Biochemist: What surface of this shikimate kinase, from the Terrabacteria group, does the minibinder cover?
Target: MARVPERNVVLTGFMGSGKTTVGRLVARELGWTFVDTDDVIVARHRPIDAIFAEQGEEAFRAFEREVAAEVARSQHHVIATGGRMLLDPANADALTATGRVFCLAASADEIVRRLTADVDGPVRPLLAGDDPAAAVARLLNERAEGYGQFEQVHTANDSPEAVAARIIRLHRSPARLDDGPRPPADFGACGT
Starting binder: SIEELKKTIEEKANKLEELFKEYRKVRKEYKKGGKSSGKIYLTELQIMKGLKELIKLQKKLAQ

A model of the two together, with the target as the first chain:
């Protein structure tokens, strides 16, 4: 069983899907190190929007590639990936060579709740007649392509602890790496 | 003032719709063999930042 519990746990998914919270819980339970790749980039350089404004998108992609290669060499890590890091084939190849990737799939409603959890008060429709969940759903629908290639873990309004336990259970199970092609999951793709 | 807050909310909502138009444009350019996956991520960050700001302003208006 060469592929089980020594591989890193790699988390992807849209912002607001709970990667950081769930990733920290998984790392705590496994006794592993937690890393958020965007936090590494920001700590080494500057805020992401400032990188784009001052150095351009090629610089940001180079920083992403550098961090991806570095964390791919780590062992016993839970890695929350930022942005669209895993949609770059070189980054995906590096991280899947030493880790198992899980895509956290959250509904637009879940994302809005997480996005606004630190601000008191009810969530109301936007002045233009849209509600926040509809705005997030438009973004999720427009970006769904590409993330379907990864194993989906639906958050399903479950607690972060329940999601973390599910990831650990899956991680400890034998992967179907030698089964050949399998159909897409019946649940929505990450980013839907 | 409440009137000033409502005007700010409307301006932010209009900018958010402009960001969604830009996002669709950037994604179409990427699908045509463009190299700007970074532009996609930046636009996604801008949209989500704008959405959070708009929700906060609406919560303030409701108080």
């Amino acid at each position: 069983m060469a592929r089980v519990p020594e591989r890193n746990v790699v988390l992807t998914g849209f912002m607001g899907s709970g990667k950081t919270t769930v990733g920290r819980l998984v790392a705590r339970e496994l006794g592993w190190t937690f890393v958020d790749t965007d936090d590494v980039i920001v700590a080494r350089h500057r805020p992401i929007d400032a990188i784009f404004a001052e150095q351009g998108e090629e610089a940001f992609r180079a920083f992403e590639r550098e961090v991806a290669a570095e964390v791919a060499r780590s062992q016993h890590h839970v890695i929350a990936t930022g942005g669209r890091m895993l949609l770059d084939p070189a980054n995906a190849d590096a991280l899947t060579a030493t880790g198992r990737v899980f895509c956290l799939a959250a509904s637009a409603d879940e994302i809005v709740r997480r996005l606004t959890a630190d601000v008191d008060g009810p969530v109301r429709p936007l002045l233009a007649g849209d509600d926040p969940a509809a705005a997030v759903a438009r973004l999720l629908n427009e970006r769904a392509e590409g993330y379907g290639q990864f194993e989906q873990v639906h958050t399903a309004n479950d607690s972060p602890e329940a999601v973390a336990a599910r990831i650990i259970r899956l991680h400890r199970s034998p992967a179907r790496l030698d089964d050949g092609p399998r159909p897409p999951a019946d649940f929505g793709a990450c980013g839907t | 003032s409440i009137e000033e807050l409502k005007k700010t909310i409307e301006e932010k909502a209009n900018k958010l719709e402009e960001l969604f138009k830009e996002y669709r444009k950037v994604r179409k350019e990427y699908k045509k063999g463009g190299k700007s996956s970074g532009k996609i991520y930046l636009t996604e960050l801008q949209i989500m930042k704008g959405l959070k700001e708009l929700i906060k302003l609406q919560k303030k208006l409701a108080q």

Structural biologist: A patch of helices and loops. The target offers nonpolar F14, M15, L115 and L139, charged D38, R84, R138 and R143, and a long loop through V119 to L127. The binder's second helix makes most of the contact, helped by its first. All structures and binding outcomes here are computational estimates, and none has been measured.

Biochemist: What does I9->Y + S36->V do to the binder in round one?

Structural biologist: It comes out ahead in the prediction and becomes the running best. Binder Y9 lies against target L127, as isoleucine did, and can also hydrogen-bond to its backbone. That may be the gain, since binder position 36 only grazes target E57 either way, but the edits are not separated.

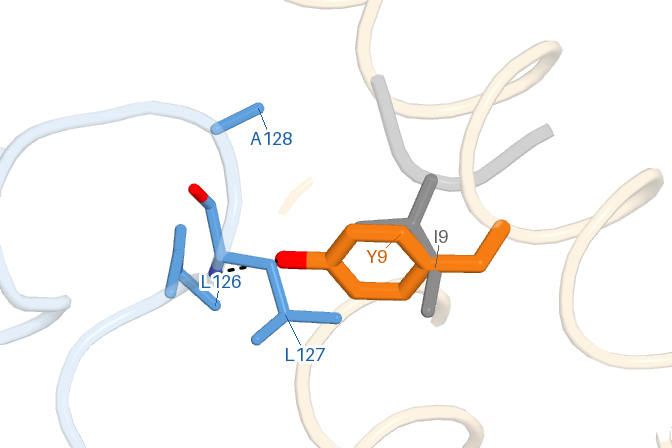
I9->Y beside target L126, L127 and A128, with the old side chain gray, the new one orange and target residues blue. In every panel, a dashed line is a polar contact in that particular model; the discussion ignores those that don't recur across predictions.

Biochemist: Round two, Y30->E + I47->V?

Structural biologist: The pair is computed to be unfavorable and is dropped. Binder E30 forms a salt bridge with target R84, which tyrosine hardly reached, but the shorter V47 nearly loses target L139. Binder S37 also loses its hydrogen bonds to target E57 and R84. The new charge pair apparently cannot cover those losses.

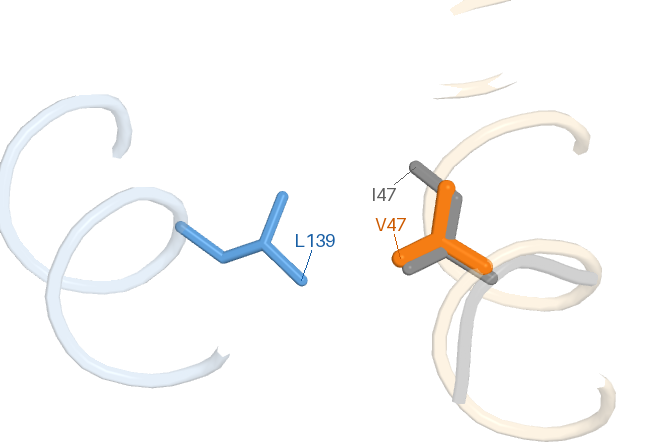
I47->V beside target L139.

Biochemist: And F20->E + L45->I + Q58->M in round three?

Structural biologist: The prediction puts it ahead, so all three stay. Binder position 20 trades packing on target A135 and L139 for a salt bridge with R138. Binder M58 gives up glutamine's hydrogen bond to the target P125 backbone and lies along V123, R124, P125 and P132, a largely nonpolar stretch suited to methionine. Binder I45 keeps leucine's partners, target M15 and I48. Meanwhile, binder Y9 shifts its hydrogen bonding to target D130 and the L126 backbone.

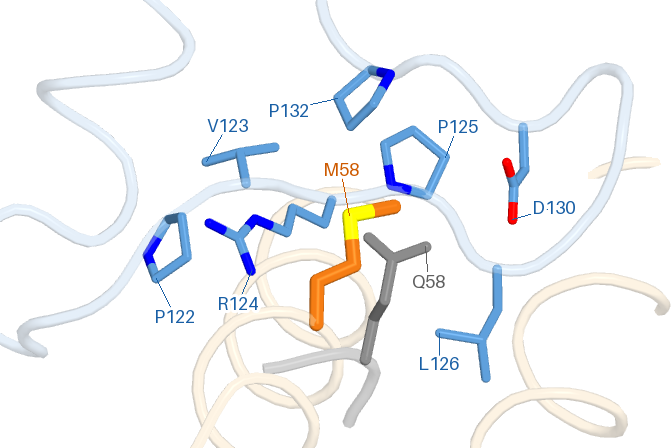
Q58->M among target residues including V123, R124, P125 and P132.

Biochemist: How does round four go, with E44->D + L51->R + A62->S?

Structural biologist: It falls far behind in the prediction, with no reliable binding arrangement. In the running best, binder E44 touches target F14 and pairs with R84 and R143; aspartate may be too short for that. Arginine also puts a charge where binder L51 meets nonpolar target P132 and A135, and serine adds polarity against target P122.

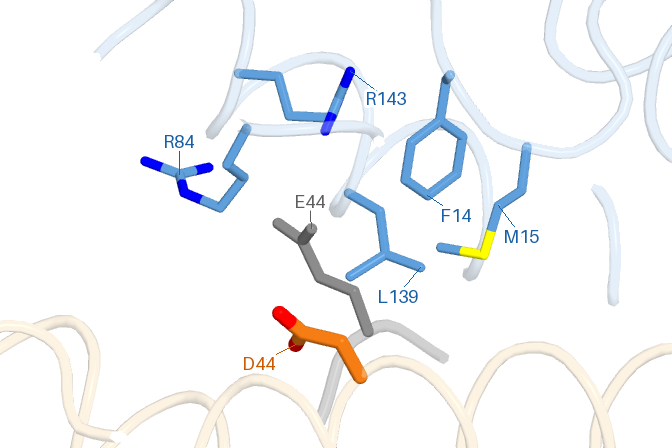
E44->D overlaid on the earlier pose, near target F14, R84 and R143.

Biochemist: Round five brings S37->E + E44->L + K52->L.

Structural biologist: That is computed to be strongly unfavorable, and the binder cannot be placed with confidence. Leucine at binder position 44 cannot form glutamate's salt bridges, a plausible cost. But binder S37, whose backbone bonds to target E57, and K52, which rests on target L115, change too.

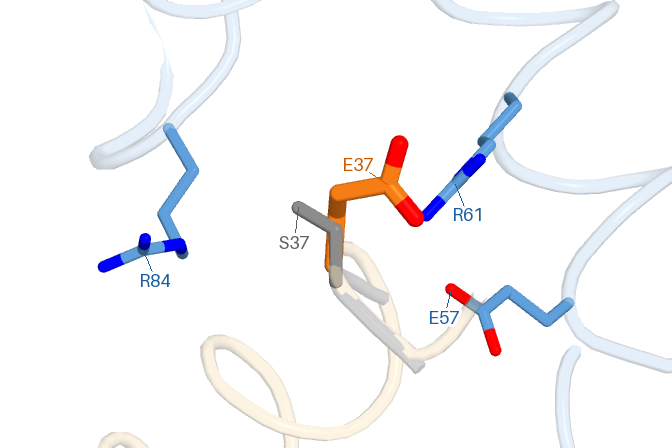
S37->E overlaid on the earlier pose, near target E57, R61 and R84.

Biochemist: What about E44->S + I45->V + I47->V in round six?

Structural biologist: It lands well behind in the prediction, again without a dependable pose. All three side chains shrink. Serine lacks the charge and reach for the target arginines, while the valines offer less surface to target M15, I48 and L139.

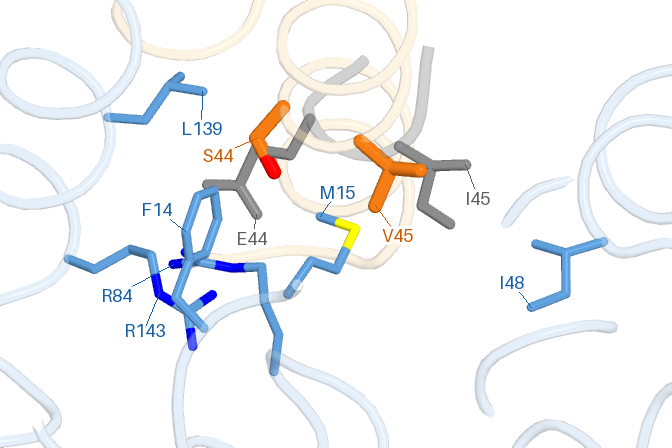
E44->S + I45->V overlaid on the earlier pose, near target F14, M15, I48, R84 and R143.

Biochemist: Round seven, S37->D + K56->I?

Structural biologist: This is computed to be favorable and becomes the running best. Binder S37 offered a backbone hydrogen bond; D37 forms a salt bridge with target R84, while binder E44 lets go of that arginine. Each acid now has its own partner, with E44 keeping target R143, which may help. Binder I56 retains lysine's contact with target T116 but loses V119.

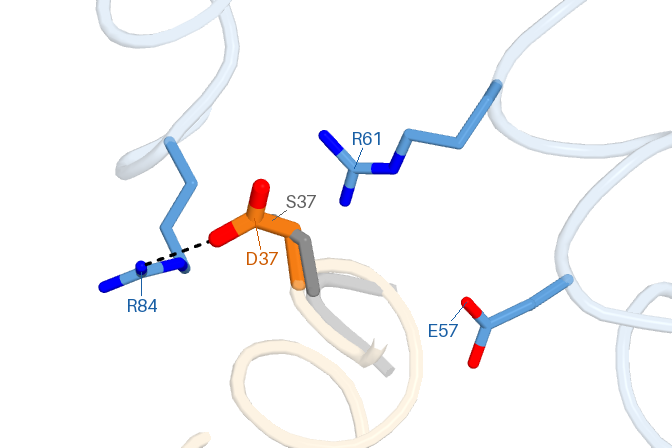
S37->D beside target E57, R61 and R84.

Biochemist: What comes of Y41->K + M58->E in round eight?

Structural biologist: A large step behind in the prediction, with no trustworthy complex. Binder Y41 hydrogen-bonds to target D38 and fits against F60, G82, G83 and R84. Lysine could complement the acid but has no flat ring to fill that space. Glutamate also brings charge to the target prolines that binder M58 covers.

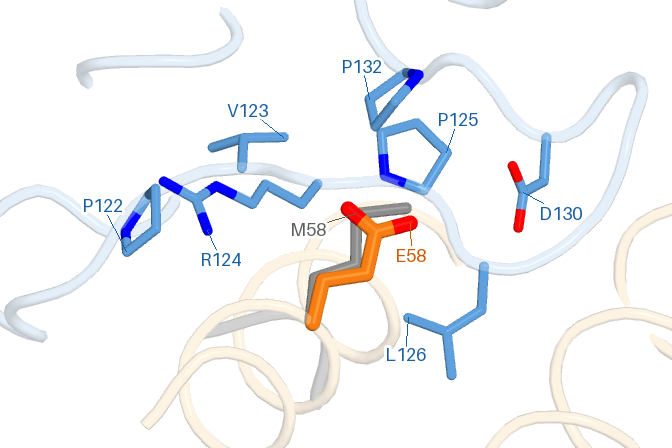
M58->E overlaid on the earlier pose, near target V123, R124, P125 and P132.

Biochemist: Round nine is E20->Y + G38->A + I56->K + M58->Q.

Structural biologist: The set is computed to be highly unfavorable. Binder Y20 only brushes target R138, losing the salt bridge. Q58 regains its bond to the target P125 backbone but leaves V123 and P132, and K56 moves from target T116 to V119. Binder A38 settles against target F52, E57, F60 and R61, closer contact than glycine made. That seems insufficient to offset the losses, which include binder Y9's bond to target D130.

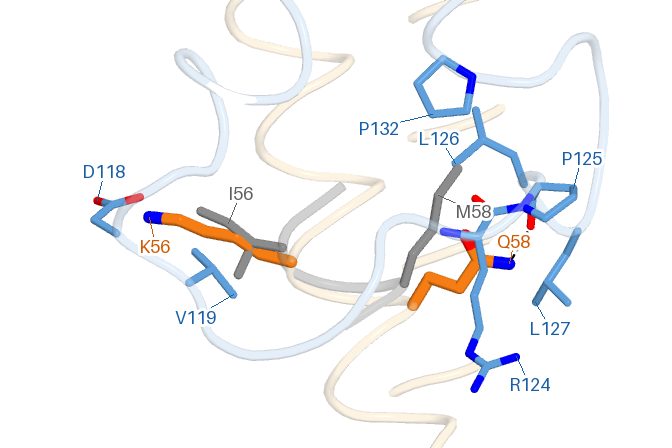
M58->Q + I56->K near target V119, R124, P125 and L126.

Biochemist: And round ten, Y9->L + Y41->M + I55->V?

Structural biologist: It comes out far behind in the prediction, and its placement is uncertain. Both tyrosine hydroxyls disappear, and the nonpolar replacements cannot supply their hydrogen bonds to target D130 and D38. Valine may also underfill the space binder I55 occupies among target T116, V123 and P132.

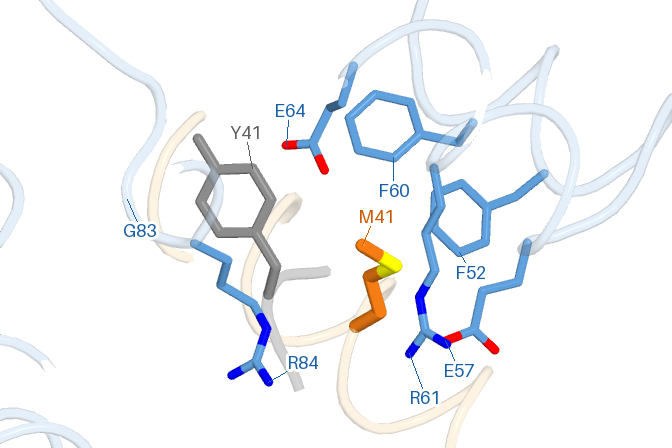
Y41->M near target F52, F60, G83 and R84.

Biochemist: How about I47->R + K59->R in round eleven?

Structural biologist: The computed effect is sharply unfavorable, leaving no credible pose. Arginine at binder position 47 puts charge against greasy target L139. Binder K59 hydrogen-bonds to target T116 and the backbones of T116 and V119; arginine keeps the charge, but its broader tip may not fit. Either edit could be responsible.

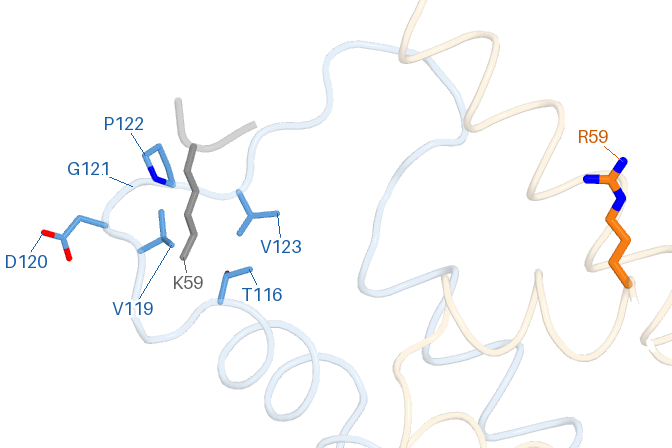
K59->R overlaid on the earlier pose, near target T116, V119, D120 and G121.

Biochemist: Round twelve, Y9->R + K39->H + Y41->N + I55->L?

Structural biologist: The prediction leaves it far behind, with no convincing arrangement. Asparagine can hydrogen-bond but is much smaller than binder Y41, and arginine lacks Y9's ring for target L126 and L127. The other edits alter binder K39, whose backbone bonds to target E57, and the branching of the well-packed I55. Their separate effects are unknown.

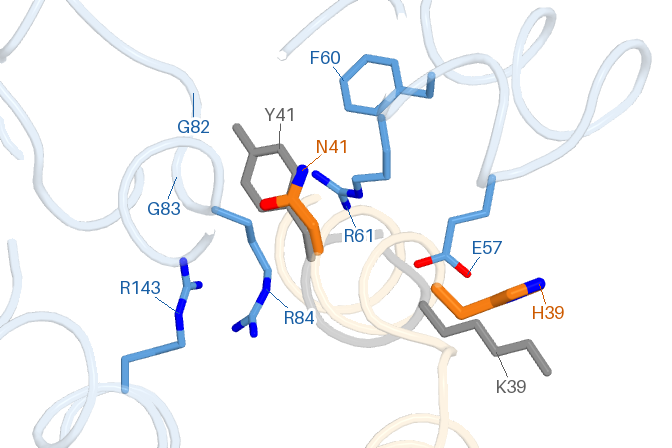
Y41->N + K39->H near target E57, F60, G83 and R84.

Biochemist: What does round thirteen show for E10->R + R27->Q + Y41->R + L61->V?

Structural biologist: It is computed to be very unfavorable. Binder R41 forms salt bridges with target D38 and E64 and still touches F60, but abandons G82, G83 and R84. Binder Q27 loses arginine's salt bridge and backbone hydrogen bond to target E142. Binder R10 gains packing on target L127, and V61 stays on L126. Every set replacing Y41 fares badly, suggesting that the ring's fit matters more than added charge pairs.

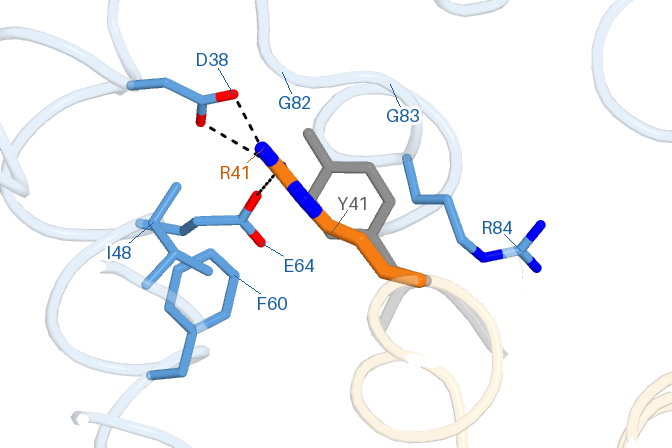
Y41->R among target D38, F60, E64, G82, G83 and R84.

Biochemist: Round fourteen has K15->E + L16->I + R27->N + Q46->K.

Structural biologist: It comes out ahead in the prediction and is carried forward. Binder N27 still touches target E142 but loses arginine's salt bridge and hydrogen bond, so those appear dispensable. Binder positions 15, 16 and 46 have no lasting target contact before or after. The contacts do not explain this gain.

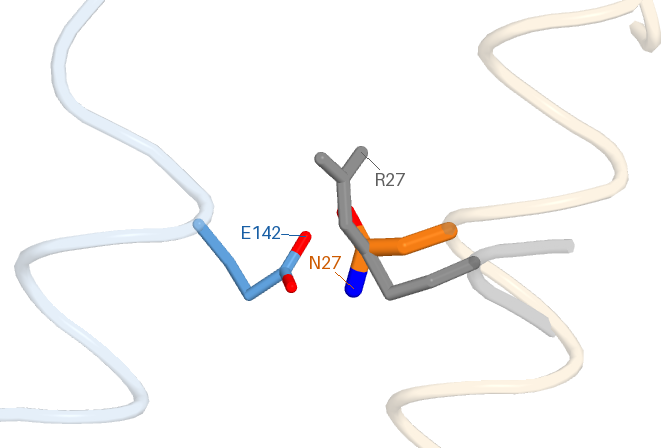
R27->N beside target E142.

Biochemist: And Y9->I + K31->R + V36->H + E44->S in round fifteen?

Structural biologist: That trails far behind in the prediction, without a reliable complex. Isoleucine removes binder Y9's hydrogen bonds, and serine removes E44's pairing with target R143. The starting design did bind in the model with I9, so I suspect position 44 more. Still, binder K31, paired with target E142, and the peripheral V36 change as well.

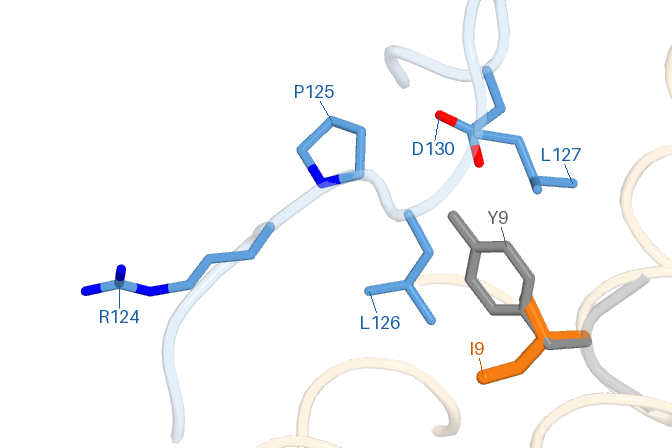
Y9->I overlaid on the earlier pose, near target L126, L127 and D130.

Biochemist: Which design is best overall?

Structural biologist: The one from round fourteen, which also carries the edits from rounds one, three and seven. It comes out far ahead of the start in the prediction, with a confidently modelled interface.
Final binder: SIEELKKTYEEKANEIEELEKEYRKVNKEYKKGGKVDGKIYLTEIKIMKGLKELIILMKKLAQ

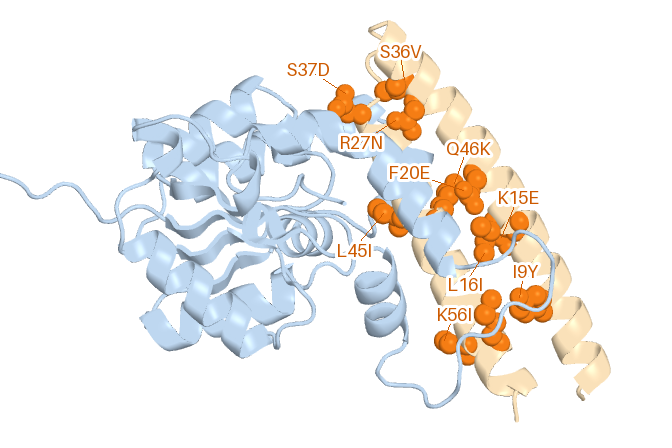
The final complex, with the target pale blue, the binder pale orange and side chains that differ from the start as orange spheres.

Biochemist: So what does this target want from a binder?

Structural biologist: The predictions favor a nonpolar face on the second helix: binder I45, I47 and the never-edited M48 over target F14, M15 and L139, then L51, I55 and M58 around target P132 and V123. They favor tyrosines at binder positions 41 and 9, combining packing with hydrogen bonds to target D38 and D130. Acids at binder positions 20, 37 and 44 meet target R138, R84 and R143, while binder K59 holds the target loop's backbone.

They argue against replacing binder Y41 or E44, shrinking the nonpolar side chains, or putting charge on that face, and an extra salt bridge need not make up for lost packing. Every edit comes in company, so these preferences are inferred from combinations.